A tryptophan in a loop stands out on this face of the addiction module toxin RelE from the Patescibacteria group. Around it lie basic side chains and a helix bearing an isoleucine and a tyrosine.

Target sequence: MTYQIQVQKSAKKQLDKIPSIYRSKIGKAIDSLAFDPFQGKKLEGELRGNYSIRVWPYRIIYQIYKKELIVLIIEVGHRQGIY

Starting minibinder, 94 residues: QRKRLTRRQQRRLRRLLRQLARLMRRQGASGRIMRLINQAIDAVNRASDPSYNFYDEFNQLLDELYFLLFLSGMVSDEVNDFFYDIDDILEEEQ

The two are predicted to dock like this:
């Protein structure tokens, strides 16, 4: 079962600002979510309903739409600057 | 707004950083890499000083260290585990 990856426009802008040496690694991590979107940490509090995966020094926040088989990438930002 | 590290968090961070230092020394890491690890340990030791901006200083050191390790071809799964374990300690509820 494979999910479709969709990237919000704001997250794409954030990704474009990230140094190119990290972008490939982040892209591979995002692509892996198509095969197992539940690998990420389920977030709580204000970010309830979201998940995150880590690609040091960045963090990717995303939502899972299980019925639609969609992973929506919400945010790609520095591990200390996302919250 | 920023919470101070607990003494337990400080002890655990020092332990991890010393373990990382031993690993990187065994692998022949440069003096610059070893200096950055030691600077990170020093930052943890200063975390109790309320005038010291621990989180900004420590996270900058970690980012510089990781970048240099990456450029040096020294980032292994074991190294990544150290960095993620450090993040986990920094993010713990108090």
């Amino acid at each position: 079962m494979t999910y479709q990856i969709q990237v919000q426009k704001s997250a794409k802008k954030q990704l474009d600002k990230i140094p190119s040496i990290y972008r490939s690694k982040i892209g591979k991590a995002i692509d892996s979510l198509a095969f197992d979107p539940f690998q990420g940490k389920k977030l709580e509090g204000e970010l309830r309903g979201n998940y995150s995966i880590r690609v040091w020094p960045y963090r990717i926040i995303y939502q899972i739409y299980k019925k639609e088989l969609i992973v929506l990438i919400i945010e790609v930002g520095h591990r200390q600057g996302i919250y | 707004q920023r919470k101070r590290l607990t003494r337990r968090q400080q002890r655990r961070l020092r332990r991890l950083l010393r373990q990382l230092a031993r690993l990187m020394r065994r692998q022949g890491a440069s003096g610059r890499i070893m200096r950055l690890i030691n600077q990170a340990i020093d930052a943890v030791n200063r975390a109790s000083d309320p005038s010291y901006n621990f989180y900004d200083e420590f996270n900058q050191l970690l980012d510089e260290l990781y970048f240099l390790l990456f450029l040096s071809g020294m980032v292994s799964d074991e190294v990544n585990d150290f960095f993620y374990d450090i993040d986990d300690i920094l993010e713990e509820e108090q």

All structures and binding effects described here are computed, not measured. The binder meets the target through helices 3 and 4. Each mutant is built on, and compared with, the best design so far, called the parent sequence.

## L62F/F83Y

The binder's Leu62 (helix 3) and Phe83 (helix 4) both rest against the target's Trp56. The L62F/F83Y mutant loses to the parent sequence on predicted affinity. Both new rings still meet Trp56, and the binder's Asp63 and Asp87 gain polar contacts, so the contacts do not explain the loss.

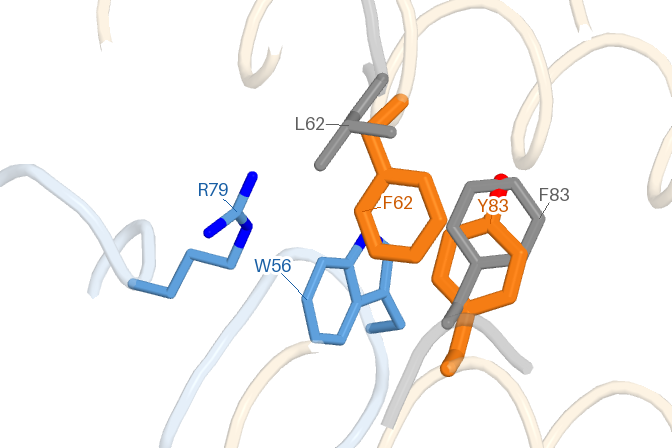
L62F/F83Y beside the target's Trp56 and Arg79, with old side chains gray, new ones orange and target residues blue. Throughout, dashed lines are the polar contacts of just the one model drawn; the text goes by what most predictions agree on, which may be fewer bonds.

## D88E

Asp88, on binder helix 4, forms a salt bridge with the target's Arg54. Incorporating D88E is expected to reduce affinity. Glutamate keeps the bridge, but the binder's Tyr84 loses its hydrogen bond to the target's Trp56 backbone. The longer side chain may shift the local fit.

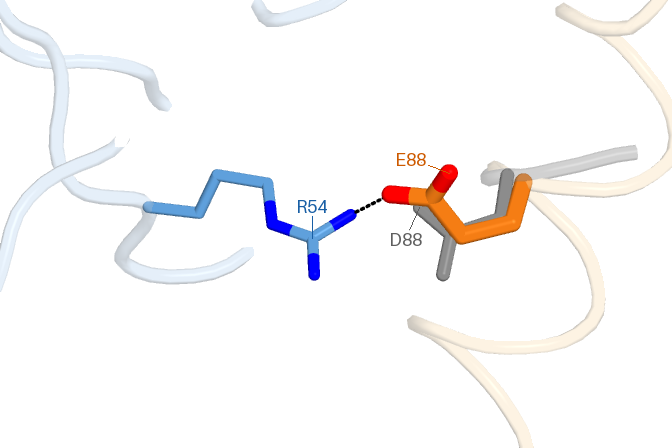
D88E beside the target's Arg54.

## D63I/D87N

The binder's Asp63 and Asp87 both form salt bridges with the target's Arg79. Asp63 also hydrogen-bonds to the target's His78, while Asp87 lies against Trp56 and Arg79. The modelled hold of D63I/D87N is far looser, and no reliable bound structure emerges. Removing both negative charges probably leaves Arg79 without a partner.

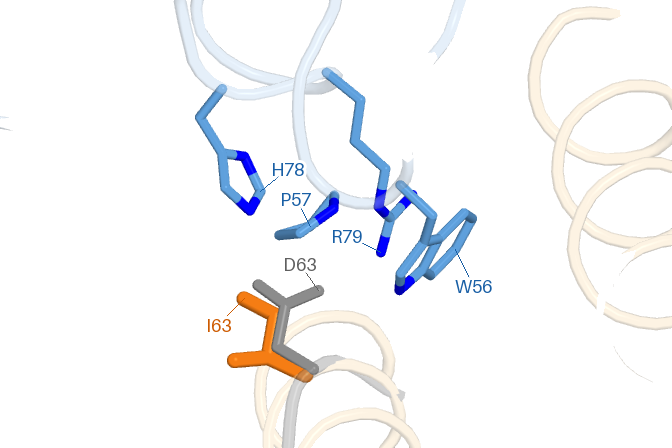
D63I, laid onto the earlier design's pose, near the target's Trp56, His78 and Arg79.

## S51N

Ser51 sits in a binder loop and makes no lasting contact with the target. Predicted binding is essentially unaffected by S51N, so serine stays. Asparagine also remains clear of the target, and a new hydrogen bond from the binder's Asp63 to the target's Tyr83 brings no evident benefit.

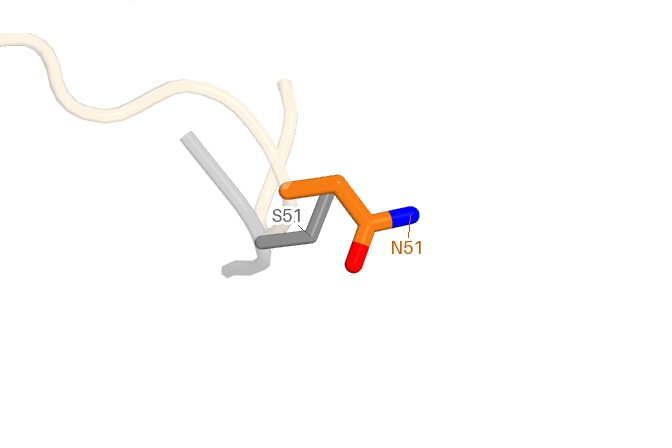
S51N, with no target residue close enough to draw.

## L62V

This substitution shortens the binder's Leu62, which touches the target's Trp56. In silico, L62V looks like a wash, and leucine is retained. Valine still reaches the tryptophan, suggesting that a smaller aliphatic group is enough here.

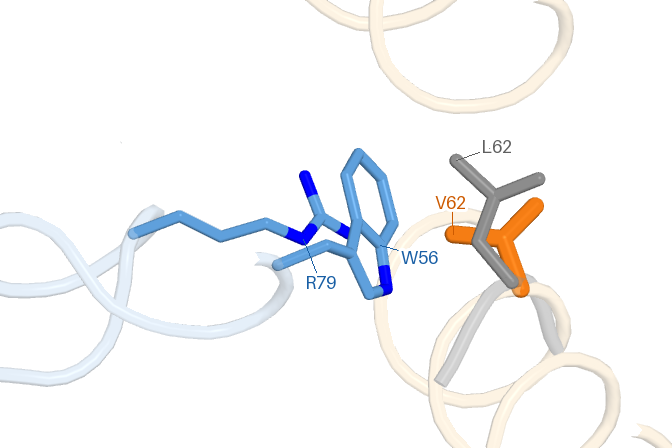
L62V beside the target's Trp56 and Arg79.

## D88S

Serine replaces the binder's Asp88, the partner of the target's Arg54. The D88S mutant is predicted to bind more weakly. Ser88 has no stable contact, and although the binder's Glu91 picks up Arg54, its Tyr84 again loses the bond to the target's Trp56 backbone. Together with D88E, this suggests that both length and charge matter at position 88.

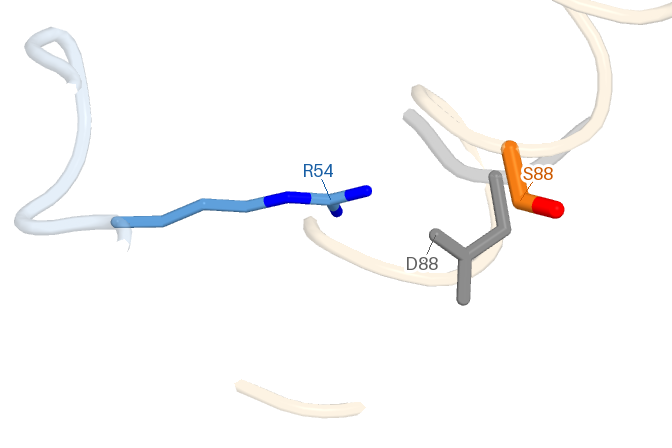
D88S beside the target's Arg54.

## D63A/Y84R

The binder's Asp63 engages the target's His78 and Arg79. Its Tyr84 lies against the target's Arg54 and Trp56, hydrogen-bonding to their backbone. D63A/Y84R loses heavily on computed affinity, and the binder cannot be placed with confidence. Deleting an acid and adding an arginine both plausibly clash with this basic surface, though their effects cannot be separated.

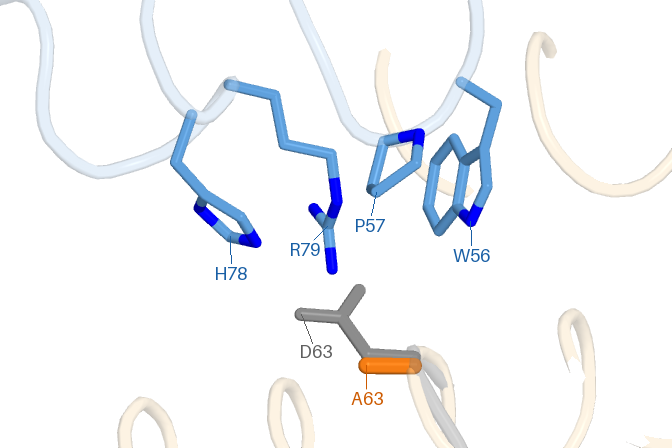
D63A, laid onto the earlier design's pose, near the target's Trp56, His78 and Arg79.

## N80D/Y84N

On binder helix 4, Asn80 only grazes the target's Lys25, while Tyr84 covers the target's Arg54 and Trp56. Incorporating N80D/Y84N is predicted to boost affinity, making this the new parent sequence.

Asp80 forms a salt bridge with Lys25, and Asn84 keeps contact and a backbone hydrogen bond with Arg54. Elsewhere, the binder's Tyr66 reaches the target's Pro57, Phe70 reaches Tyr22, and Phe83 makes a backbone hydrogen bond to Trp56. The added charge, the reduced bulk or both may let the helices seat more closely.

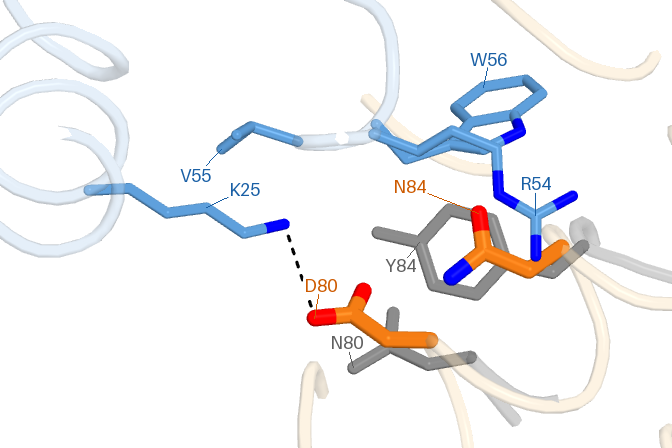
N80D/Y84N near the target's Lys25, Arg54 and Trp56.

## D80S

The binder's newly acquired Asp80 pairs with the target's Lys25. With D80S, the modelled hold is looser. Serine makes no persistent contact, and the binder also loses Tyr66's packing on the target's Pro57 and Phe83's backbone bond to Trp56. The salt bridge therefore seems to support neighbouring contacts.

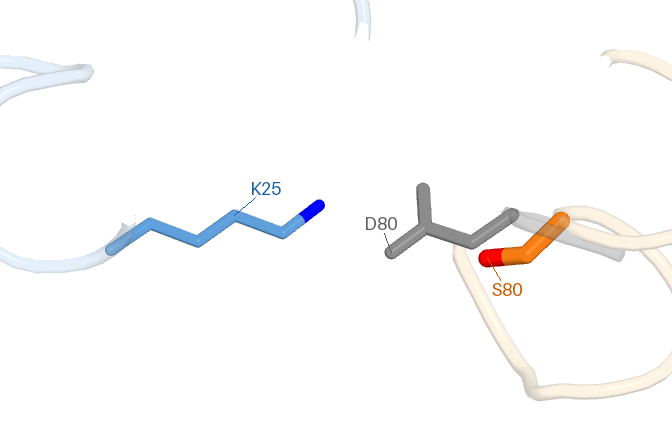
D80S beside the target's Lys25.

## N84D

The binder's Asn84 touches the target's Arg54 and makes a backbone hydrogen bond with it. Predicted binding is diminished by N84D. Aspartate preserves those contacts and the binder's Glu91 gains a salt bridge to Arg54, so the contacts offer no explanation. Evidently, an extra acid near an arginine need not help.

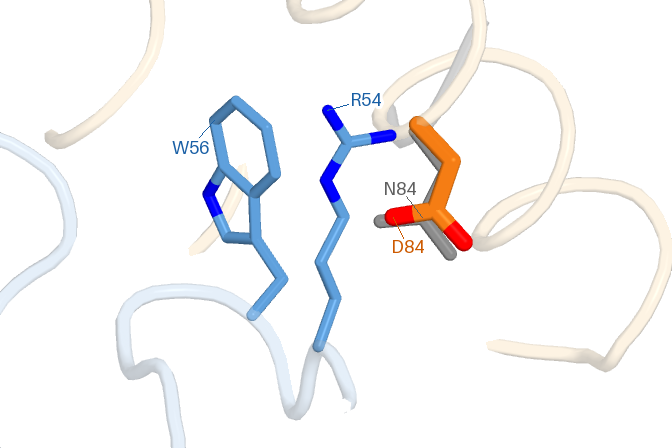
N84D beside the target's Arg54 and Trp56.

## L71N/D87R

Leu71, on binder helix 3, just brushes the target's Ile21. The binder's Asp87 now hydrogen-bonds to the target's Trp56 and pairs with Arg59 and Arg79. In silico, L71N/D87R looks like a severe downgrade, with no dependable binding mode. Repulsion between Arg87 and the target's arginines is a likely cause, although L71N may contribute.

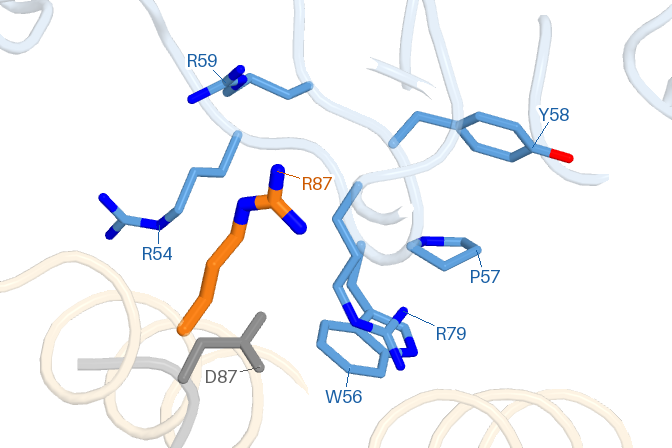
D87R near the target's Arg54, Trp56, Arg59 and Arg79.

## D63E

Asp63, on binder helix 3, hydrogen-bonds to the target's His78 and pairs with Arg79. The D63E mutant is predicted to bind more strongly and becomes the parent sequence. Glutamate keeps both interactions and also packs against the target's Trp56 and His78. Its extra methylene probably adds buried surface without sacrificing the charge.

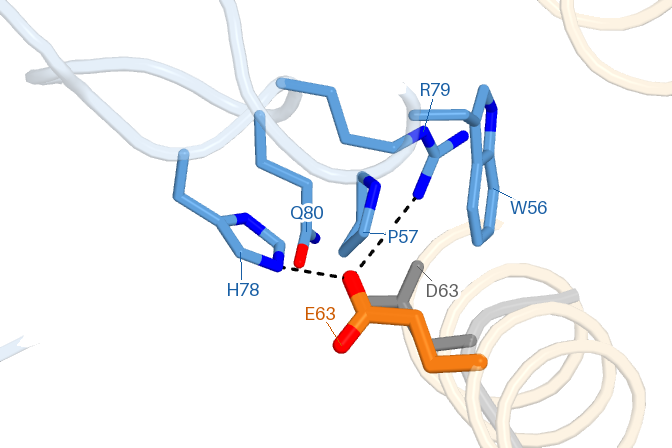
D63E near the target's Trp56, His78 and Arg79.

## L62M/D87E

The binder's Leu62 rests on the target's Trp56, while its Asp87 hydrogen-bonds to that tryptophan and pairs with Arg79. L62M/D87E loses by a wide margin on predicted affinity.

Met62 still touches Trp56. Glu87 bridges to the target's Arg59 and Arg79 but lacks the Trp56 hydrogen bond. The binder's Glu63 also loses its salt bridge to Arg79, and Tyr66 and Phe70 lose contact with the target's Pro57 and Tyr22, respectively. The longer acid may displace the binder, but methionine could share responsibility.

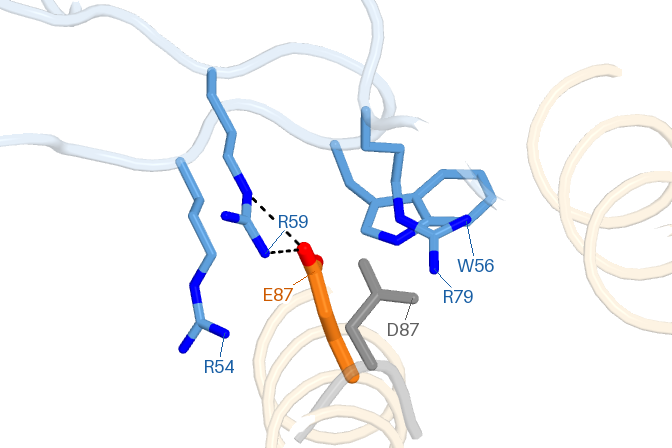
D87E near the target's Trp56, Arg59 and Arg79.

## L65G/L71T

Neither Leu65 nor Leu71, both on binder helix 3, stays in contact with the target in the parent sequence. Incorporating L65G/L71T is expected to boost affinity, and both substitutions are carried forward. Gly65 remains out of contact, Thr71 grazes the target's Ile21, and the binder's Phe70 gains packing on the target's Lys25. The helix may adjust subtly, but these contacts explain little, and glycine usually destabilizes helices.

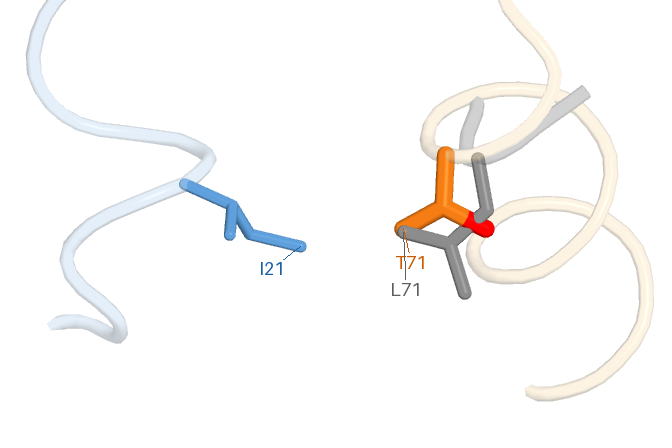
L71T beside the target's Ile21.

## D87I

Here only the binder's Asp87 changes, the residue linking the target's Trp56 and Arg79. The computed hold of D87I is far looser, and no trustworthy complex is obtained. Isoleucine can supply neither the hydrogen bond nor the salt bridge. This single substitution is the clearest evidence that Asp87 anchors the modelled interface.

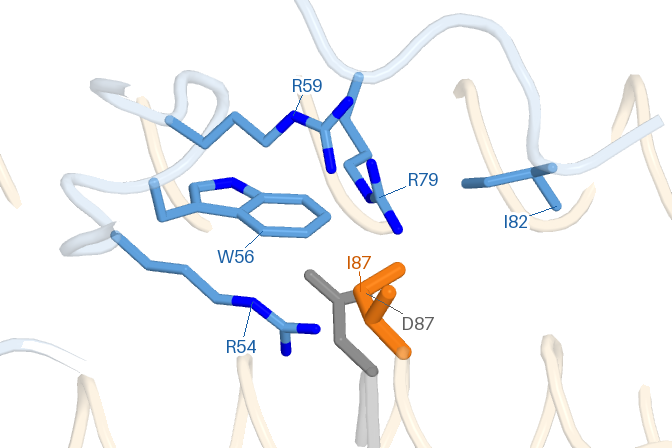
D87I near the target's Trp56, Arg59 and Arg79.

## D80L

Leucine replaces the binder's Asp80, which pairs with the target's Lys25. Predicted binding is greatly diminished by D80L. Leu80 only skims the target's Lys25 and Trp56, while the binder's Tyr66 and Phe70 both lose contact with Lys25. As with D80S, removing the acid costs other contacts, perhaps because it positions the lysine.

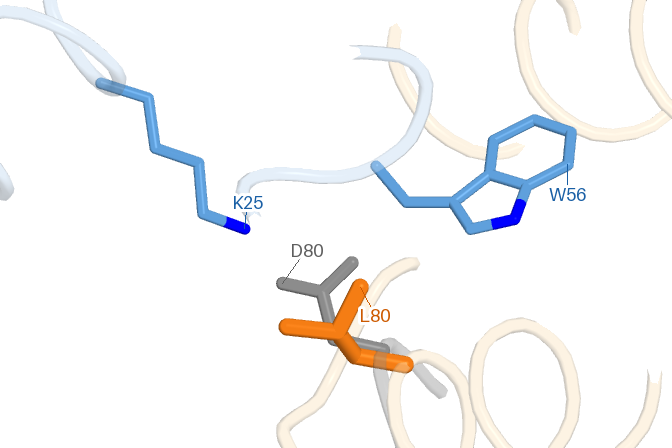
D80L beside the target's Lys25 and Trp56.

## N84W/D87E

The binder's Asn84 lies against the target's Arg54, and its Asp87 engages the target's Trp56 and Arg79. In silico, N84W/D87E looks like a downgrade.

Trp84 spreads across the target's Arg54, Val55, Trp56 and Arg59, and Glu87 again trades the Trp56 hydrogen bond for a bridge to Arg59. Meanwhile, the binder's Glu63 loses its packing on Trp56, and Tyr66 loses contact with the target's Pro57 and Trp56 backbone. Larger side chains on helix 4 may be prying helix 3 away.

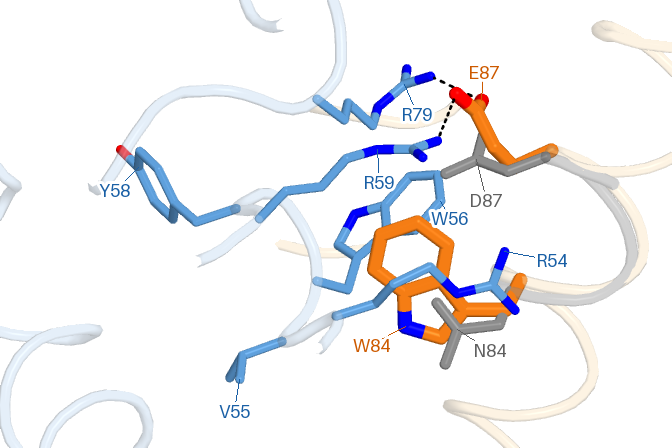
N84W/D87E near the target's Arg54, Trp56, Arg59 and Arg79.

## What the target favors

The best design carries D63E/L65G/L71T/N80D/Y84N. It is predicted to bind far better than the start, with a confidently modelled interface.

Final sequence: QRKRLTRRQQRRLRRLLRQLARLMRRQGASGRIMRLINQAIDAVNRASDPSYNFYDEFNQLLEEGYFLLFTSGMVSDEVDDFFNDIDDILEEEQ

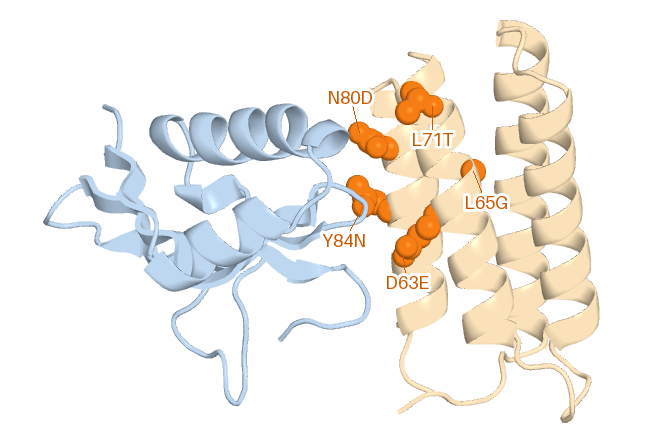
The final complex, with the target pale blue, the binder pale orange and side chains that differ from the start as orange spheres.

The predictions favor a binder that combines nonpolar packing with precisely placed acids. Binder Leu62, Tyr66 and Phe83 surround the target's Trp56, and valine also serves at position 62. Binder Tyr66, Phe67 and Phe70 cover the target's Ile21 and Tyr22, although these aromatic positions were never varied.

Among the binder's acids, glutamate is favored at 63, facing the target's His78 and Arg79. Aspartate is favored at 80 for the target's Lys25, at 87 for Trp56 and Arg79, and at 88 for Arg54. Neutral asparagine fares best at binder position 84, beside that same arginine.

The predictions argue against removing these acids, lengthening those at 87 or 88, or adding another at 84. Mutants that bring arginine to this basic surface also fare poorly. New contacts alone are an unreliable guide, so check what each substitution costs elsewhere in the interface.